# A Nanobody Against the SUI1 Homolog of Megamimivirinae

A surface that mixes nonpolar side chains with lysines poses a chemical problem: a binder must cover the hydrocarbon while leaving charged and polar groups with either water or a partner. The target here, the protein translation factor SUI1 homolog from Megamimivirinae, presented such a site, built from helices and neighboring loops. All structures and effects on binding below were computational judgments from modelled interfaces, not measurements.

Target sequence: MLNRIIYDPFNDGLDTEQHFEKIHIKTKQRTKTKSITIIENIPEKIDLKLFLKKLKYTFHCSGSIQQNYDDDSKFIQLSGDHRELVKNFLIKNSIVKESNIVMHGY

Starting nanobody: AVQLQASGGGFVQPGGSLRLSCAASGFTFELYNMGWFRQAPGKEREFVSYIGWLPGDTYYEDSVKGRFTISRDNSKNTVYLQMNSLRAEDTATYYCAAADFFGGSPRNNGLDYWGQGTQVTVSS

Computed backbone of the complex, before any changes:
Amino acid sequence: MLNRIIYDPFNDGLDTEQHFEKIHIKTKQRTKTKSITIIENIPEKIDLKLFLKKLKYTFHCSGSIQQNYDDDSKFIQLSGDHRELVKNFLIKNSIVKESNIVMHGY
Amino acid sequence: AVQLQASGGGFVQPGGSLRLSCAASGFTFELYNMGWFRQAPGKEREFVSYIGWLPGDTYYEDSVKGRFTISRDNSKNTVYLQMNSLRAEDTATYYCAAADFFGGSPRNNGLDYWGQGTQVTVSS
């Protein structure tokens, strides 16, 4: 039986990983006309390949799974500025609660 | 064109079991939420069970919880409903459905797909 990967808001403030490891959503300006969205600290339970495929489908954008130089951790990069859409997507799919999302950039 | 083909219905005694299948084509199955609904004669169609595109994302209507199990096989583009401990009130036409869900945008309102139903009849 598969466990739910969606948090249960009534069962918890004691999950120390969720309290200390927030999902970060950033935008970076690559050129005057091009930006990217970066999503970091995605929970390990989530299949990143499937998650990326869903994001690309949902937002009609390109993207890739990238790896941090320093620690081999992975993040998702999407073309364009999708910060608000990604936030709303994470909340609507109950992947994290809003208090565990950190938004960066402009 | 999207097709959802439900099968596996039939006649069964109270306490019996059936397994429904819904074969899907015409869309990227692994990215869609899938569901089972049912409609008894003279009643509105009602929700039975739902399975999301993320692993482990399942929900059940209270009257079937503990008796029915939804599952999916993305390699076969198929969703299943295992129905155990069947009761007379489970008699209905069962429909599978697919929904694309994405955050924050109403642009996909009304993009639900429905299959033709399969009849389940529970009687002695």

Numbering runs sequentially along each chain and follows no antibody scheme. Target residues are marked as such; all others belong to the nanobody, whose binding loops are CDR1, CDR2 and CDR3. Each variant was made from, and compared with, the baseline, the best design up to that point.

## 1. W53->E/D57->Y

The CDR2 substitutions W53->E/D57->Y gave a large predicted loss. W53 had lain against target L50, F51, K54 and F89 and hydrogen-bonded to target N93, whereas D57 only grazed target R4. The variant could not be placed reliably. Putting a carboxylate in a largely nonpolar site was a plausible cause, although the substitutions were not separated.

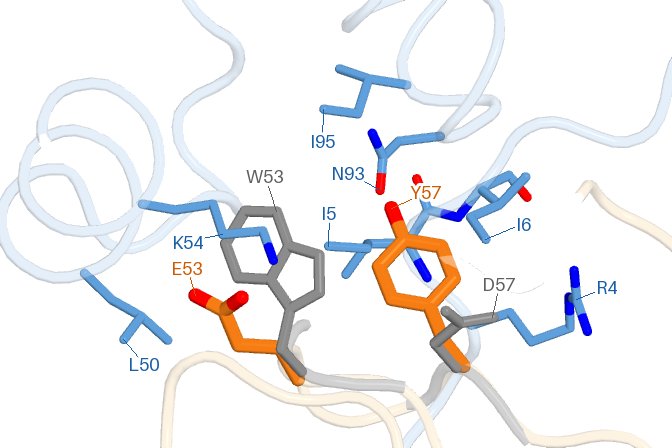
W53->E/D57->Y laid onto the earlier pose, with old side chains gray, new ones orange and target residues, including R4, L50, K54 and N93, blue. Here and below, any dashes link polar atoms that lie close in one sampled model; only those that persist from model to model count as bonds in the text.

## 2. L54->Y/P55->Y

L54->Y/P55->Y, also in CDR2, came out far behind in the prediction. L54 had rested on target I95, and P55 had brushed target I5. No dependable pose emerged for the variant. The adjacent tyrosines may have been too bulky, or the loop may have needed proline's backbone restraint.

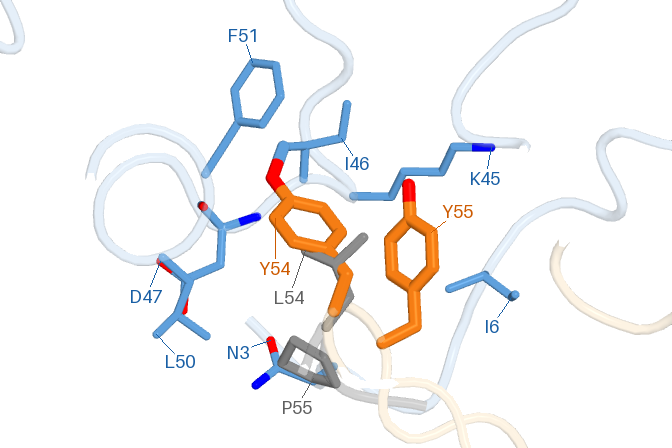
L54->Y/P55->Y near target I6, I46, L50 and F51.

## 3. Y32->W/G56->L

Y32->W/G56->L was computed to be strongly unfavorable. In CDR1, Y32 had packed against target Y57 and hydrogen-bonded to it; G56 in CDR2 had no consistent partner. With the new pose uncertain, the loss of either the tyrosine hydroxyl or glycine's conformational freedom remained a possible explanation.

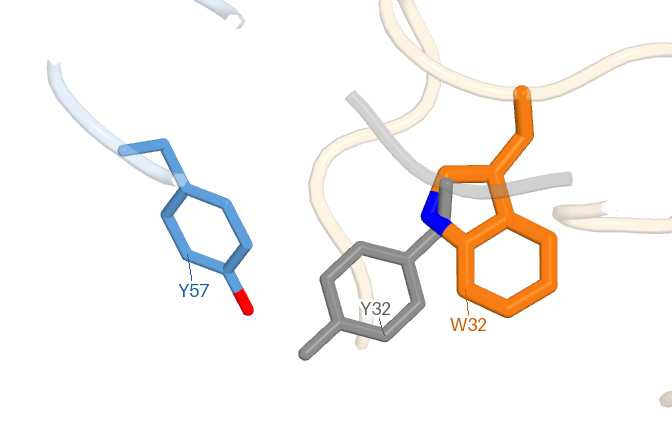
Y32->W beside target Y57.

## 4. P55->D

Predicted binding was sharply reduced by P55->D alone. The proline's marginal contact with target I5 hardly explained so large an effect, and the variant had no trustworthy pose. Since both variants lacking P55 fared poorly, its ring may have shaped CDR2 to present the nearby W53.

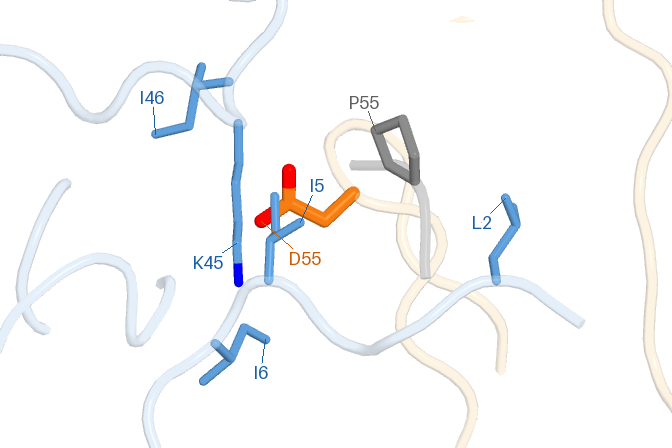
P55->D laid onto the earlier pose, near target I5, I6, K45 and I46.

## 5. L31->F/F101->W

L31->F/F101->W was predicted to destabilize the complex severely. L31 in CDR1 had nestled among target K53, K54 and Y57, with a backbone hydrogen bond to target K54. F101 in CDR3 had leaned on target K92 and N93. Both replacements added bulk, perhaps more than these sites could accept, but no reliable pose was available to show it.

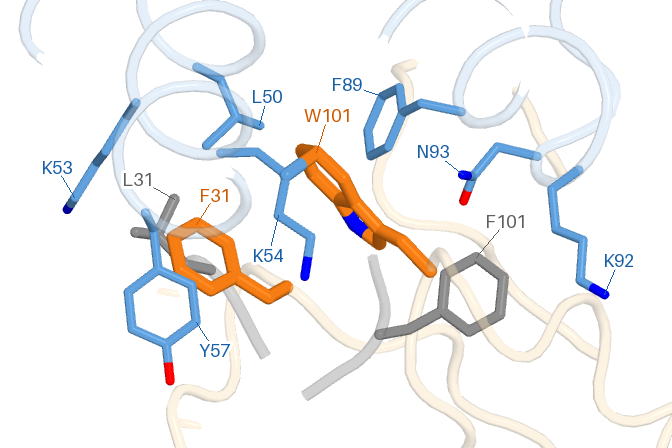
L31->F/F101->W with target K53, K54, Y57, K92 and N93.

## 6. W53->Y

The single substitution W53->Y produced a large predicted loss and left the binding geometry unresolved. An aromatic ring alone was evidently insufficient here. Tryptophan's fused rings probably covered the patch around target L50, F51 and F89, while also hydrogen-bonding to target N93, in a way that a smaller phenol could not. The starting design remained the baseline.

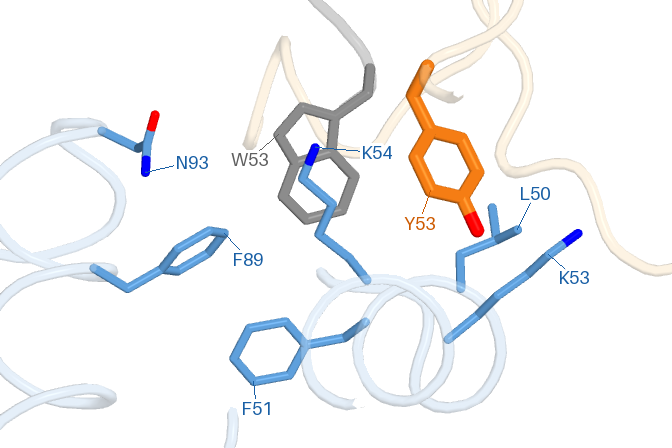
W53->Y among target L50, F51, K54, F89 and N93.

## 7. D57->R/F102->D

D57->R/F102->D gave a predicted gain and became the baseline. Where D57 had scarcely reached the target, R57 hydrogen-bonded to the backbone of target N93; arginine's long side chain ends in donors well suited to carbonyl oxygens. In CDR3, D102 met target T58, whereas F102 had lacked a steady partner. The pose also shifted, bringing framework residues R45 and W114 against target L2, so the gain could not be assigned to one change.

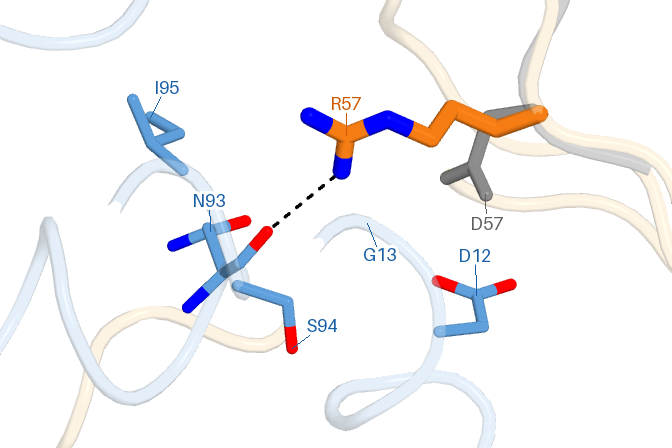
D57->R near target N93, S94 and I95, with the old binder laid onto the new pose.

## 8. R57->T/D102->Q

R57->T/D102->Q came out behind in the prediction. Q102 still touched target T58, but T57 lost the bond to the backbone of target N93, presumably for lack of reach. The nanobody moved, and R45 and W114 left target L2.

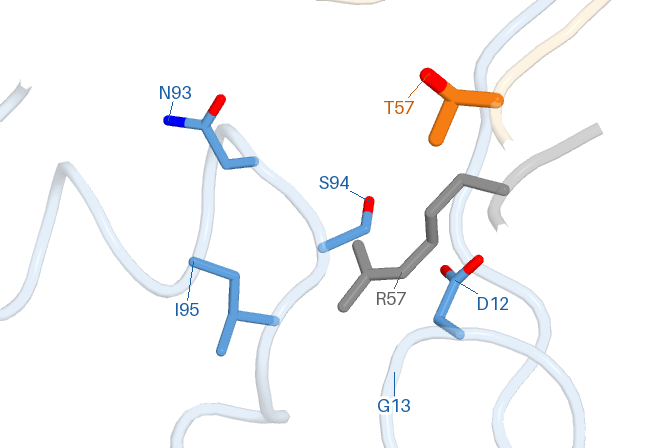
R57->T near target D12, N93 and S94.

## 9. Y59->K/D100->Y

Predicted binding was improved by Y59->K/D100->Y, and both substitutions were carried forward. In CDR3, D100 had formed a salt bridge with target K54. Y100 instead packed against target K54 and Y57, made a backbone hydrogen bond to that lysine, and hydrogen-bonded to target T58. A lysine offers a hydrocarbon stem as well as a charge, so an aromatic neighbor can suit it.

In CDR2, K59 lay against target F10, replacing Y59's packing with target Y7 and D12 and its hydrogen bond to the latter. The shifted pose cost Y32 its hydrogen bond to target Y57, R45 its contact with target L2, and L54 its contact with target I95. The new interactions apparently outweighed these losses.

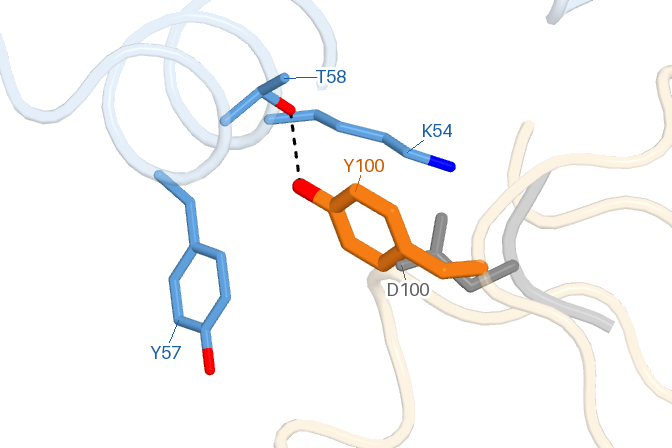
D100->Y with target K54, Y57 and T58.

## 10. R57->D

The reversion R57->D was computed to be unfavorable. In the current baseline, R57 formed a salt bridge with target D8, lay against target F10 and hydrogen-bonded to the backbone of target N93 and S94. Aspartate kept none of these. This variant isolated the arginine's value, which probably arose from its length, donor groups and positive charge.

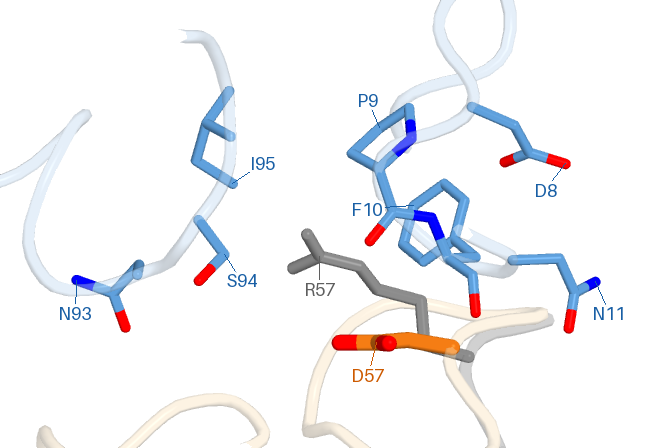
R57->D with target D8, F10, N93 and S94.

## 11. Y100->Q/D102->E

Y100->Q/D102->E led to a predicted loss. Q100 retained the backbone hydrogen bond to target K54 but gave up the ring's packing and the bond to target T58. E102 reached target N93, where D102 had only skimmed target I6 and K92, and Y32 rejoined target Y57 as the pose moved. These additions seemingly did not make up for the missing tyrosine.

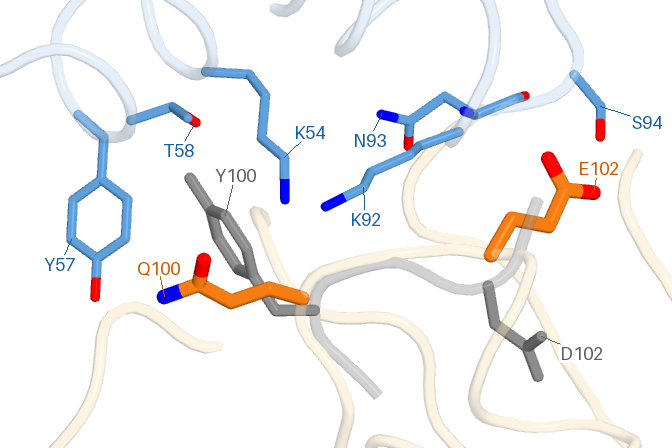
Y100->Q/D102->E with target K54, Y57, T58, K92 and N93.

## 12. T28->P

T28->P in CDR1 was predicted to stabilize the complex and entered the baseline. Threonine had made only glancing contact with target Y57, whereas proline packed against it. Proline rings pair well with aromatic side chains, and the substitution may also have stiffened the loop. The gain came despite a shift that drew R57 off target F10.

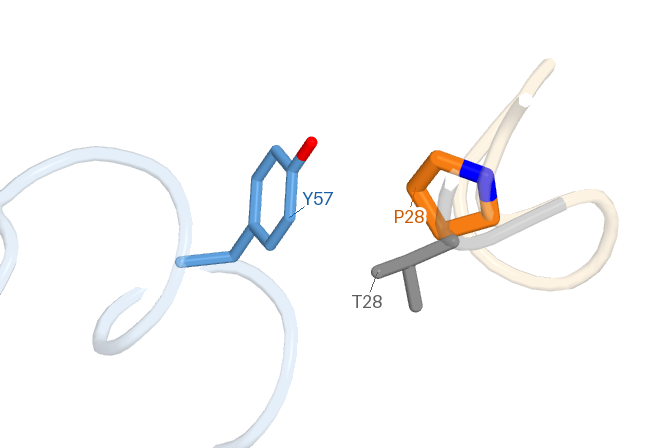
T28->P beside target Y57.

## 13. L31->W/W53->N

L31->W/W53->N fell far behind in the prediction. Both original residues had packed around target K54, with L31 extending to target Y57 and W53 to target F51 and F89. No credible pose was obtained. The outcome echoed the earlier variants that enlarged L31 or replaced W53, and either substitution could have been responsible.

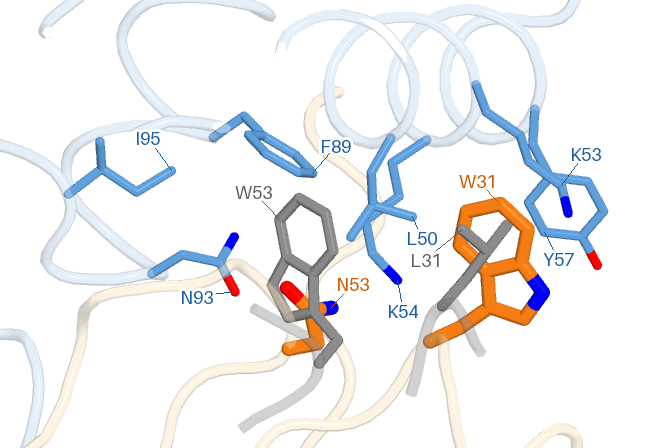
L31->W/W53->N with target L50, K54, Y57, F89 and N93.

## 14. R57->T/D102->Y

With R57->T/D102->Y, predicted binding was reduced. By this stage D102 touched target N93, shared a backbone-to-backbone hydrogen bond with target K92 and hydrogen-bonded to target S94. In a shifted pose, Y102 lost those bonds but spread across target F10, D12, G13, N93 and S94, bonding to the backbone of target G13. T57 surrendered arginine's bonds to the backbone of target N93 and S94. Broader coverage apparently could not replace these specific polar interactions.

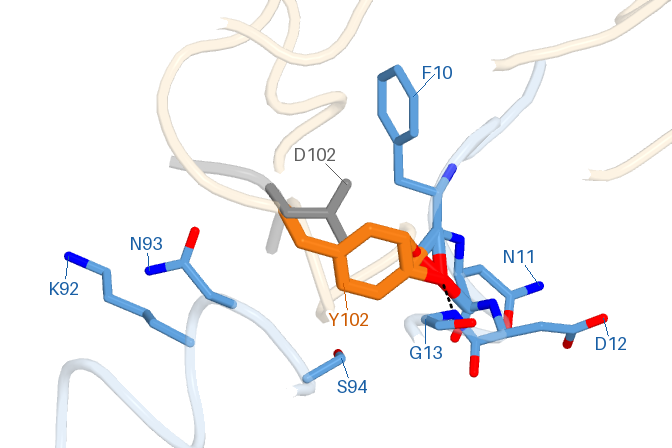
D102->Y with target F10, G13, K92, N93 and S94.

## 15. R57->Y/F101->I

R57->Y/F101->I was predicted to destabilize the complex. The new tyrosine packed against target F10 and bonded to its backbone, in place of arginine's bonds to target N93 and S94. I101 preserved contact with target K92, but the pose changed and D102 lost its hold on target K92, N93 and S94. Disengagement from that stretch was a likely cause.

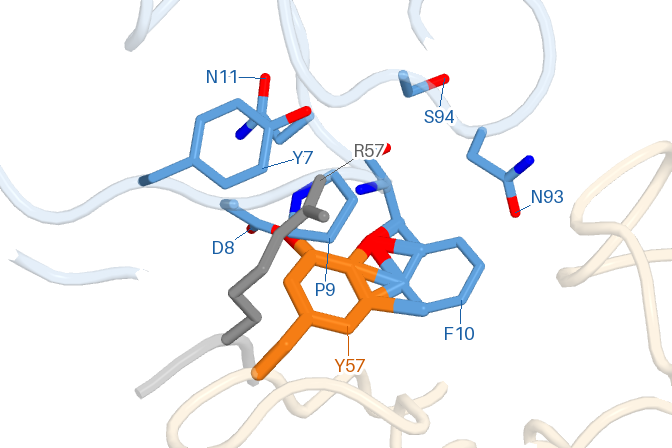
R57->Y near target F10, N93 and S94.

## 16. Y100->R/F101->Y

A predicted loss followed Y100->R/F101->Y. R100 kept contact with target Y57 but not with target K54 or T58, perhaps partly because the lysine repelled it. Y101 left target K92 and merely brushed target N93. In the altered pose, Y32 regained target Y57, while D102 lost its hydrogen bonds to target K92 and S94.

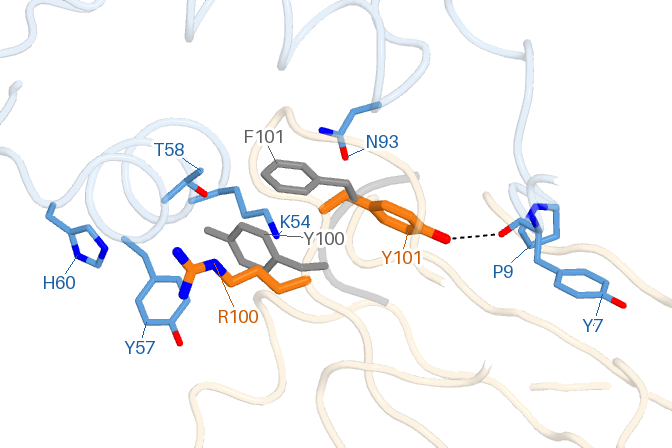
Y100->R/F101->Y with target K54, Y57, T58 and N93.

## 17. G52->S/Y100->N

G52->S/Y100->N was computed to be highly unfavorable. N100 hydrogen-bonded to target K54 but lacked tyrosine's packing. As the nanobody shifted, E30 came off target L50, and target K92 lost both its packing with F101 and its backbone bond with D102. Y32 gained target Y57 and framework F47 gained target Y7. Position 52 in CDR2 had no steady contact before or after, so any contribution from serine was probably indirect, through loop shape.

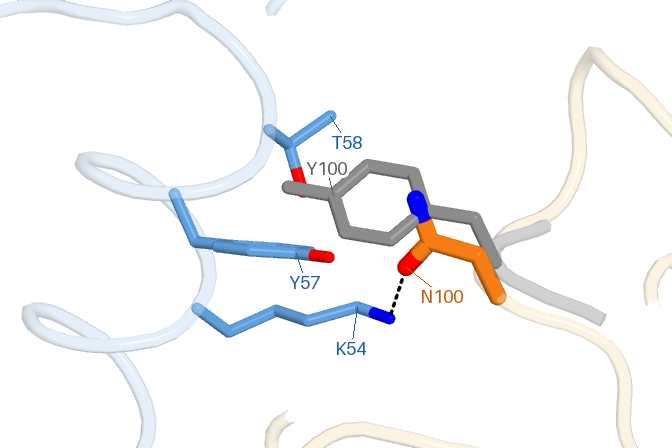
Y100->N with target K54, Y57 and T58.

## 18. P106->S/N109->E

P106->S/N109->E came out ahead in the prediction and was retained. Neither CDR3 position engaged the target consistently in either design, so direct contacts did not explain the gain. The pose adjusted and Y100 added packing against target T58, suggesting an effect on how the loop was presented.

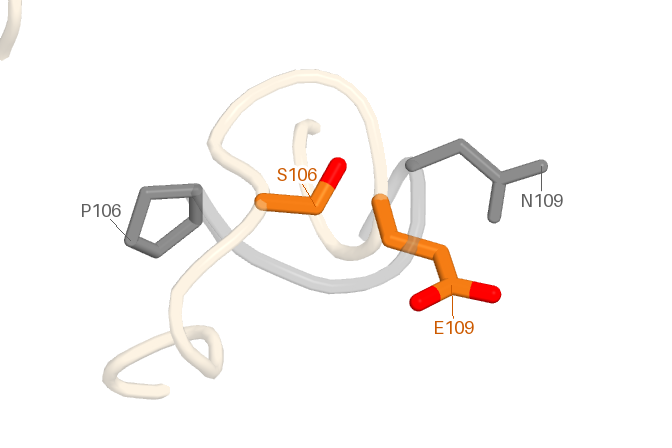
P106->S/N109->E, with the old binder laid onto the new pose and no target residue near enough to draw.

## 19. Y50->K

Predicted binding was essentially unchanged by Y50->K, and the baseline kept its tyrosine. Either side chain at this CDR2 position rested against target F10, despite a shift in pose. Lysine's methylene chain may have stood in for the ring.

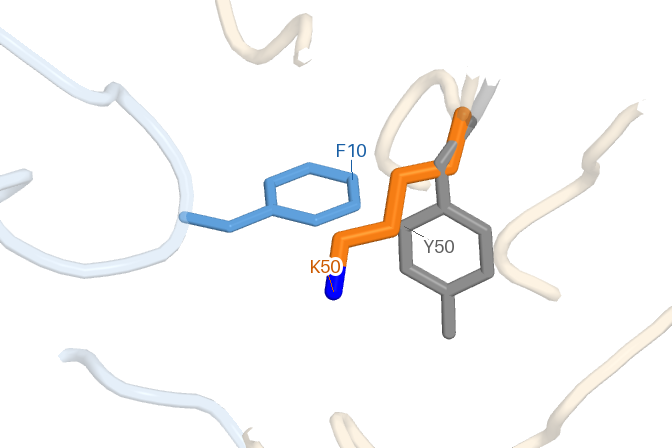
Y50->K beside target F10.

## The resulting design

The best design was variant 18, carrying T28->P/D57->R/Y59->K/D100->Y/F102->D/P106->S/N109->E. It came out far ahead of the starting nanobody in the prediction, with a confidently modelled interface.

Final sequence: AVQLQASGGGFVQPGGSLRLSCAASGFPFELYNMGWFRQAPGKEREFVSYIGWLPGRTKYEDSVKGRFTISRDNSKNTVYLQMNSLRAEDTATYYCAAAYFDGGSSRNEGLDYWGQGTQVTVSS

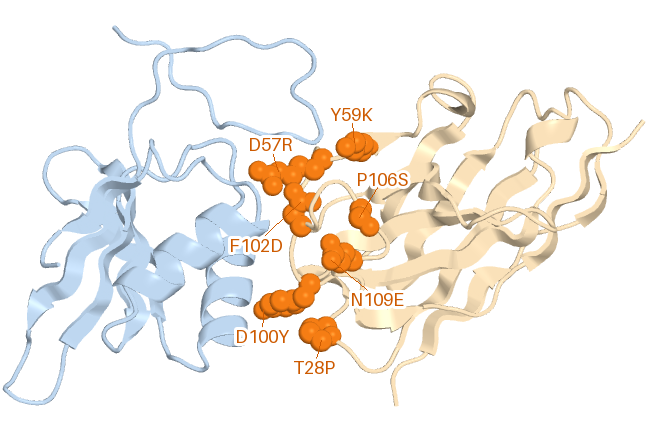
The whole final complex, with the target pale blue, the binder pale orange and side chains that differ from the start as orange spheres.

## What the predictions favored

The predictions favored nonpolar and aromatic packing around target K54. W53 covered target L50, F51 and F89 while bonding to target N93, and even tyrosine could not replace it. L31 and Y100 lay against target K54 and Y57, with Y100 also bonding to target T58, although both positions were changed only in paired substitutions. Proline was preferred to threonine at position 28, beside target Y57. E30, never varied, supplied a salt bridge to target K53.

Along target K92 to S94, the favored arrangement relied on well-placed hydrogen bonds: a long cationic donor at position 57 and aspartate at 102, with F101 packing alongside. Of these, only R57 was tested alone. Y50 and K59 bordered target F10, where position 50 accepted either a ring or a long aliphatic stem. S106 and E109 were favored as a pair, away from direct contact.

The predictions argued against replacing W53 or P55, putting short or acidic residues at 57, and exchanging Y100 for a nonaromatic polar residue. With less certainty, they also disfavored added bulk at 31, 32, 54 and 101 and the replacement of G52 or G56. Extra contacts elsewhere did not rescue variants that gave up the packing around target K54 or the bonds to the target backbone.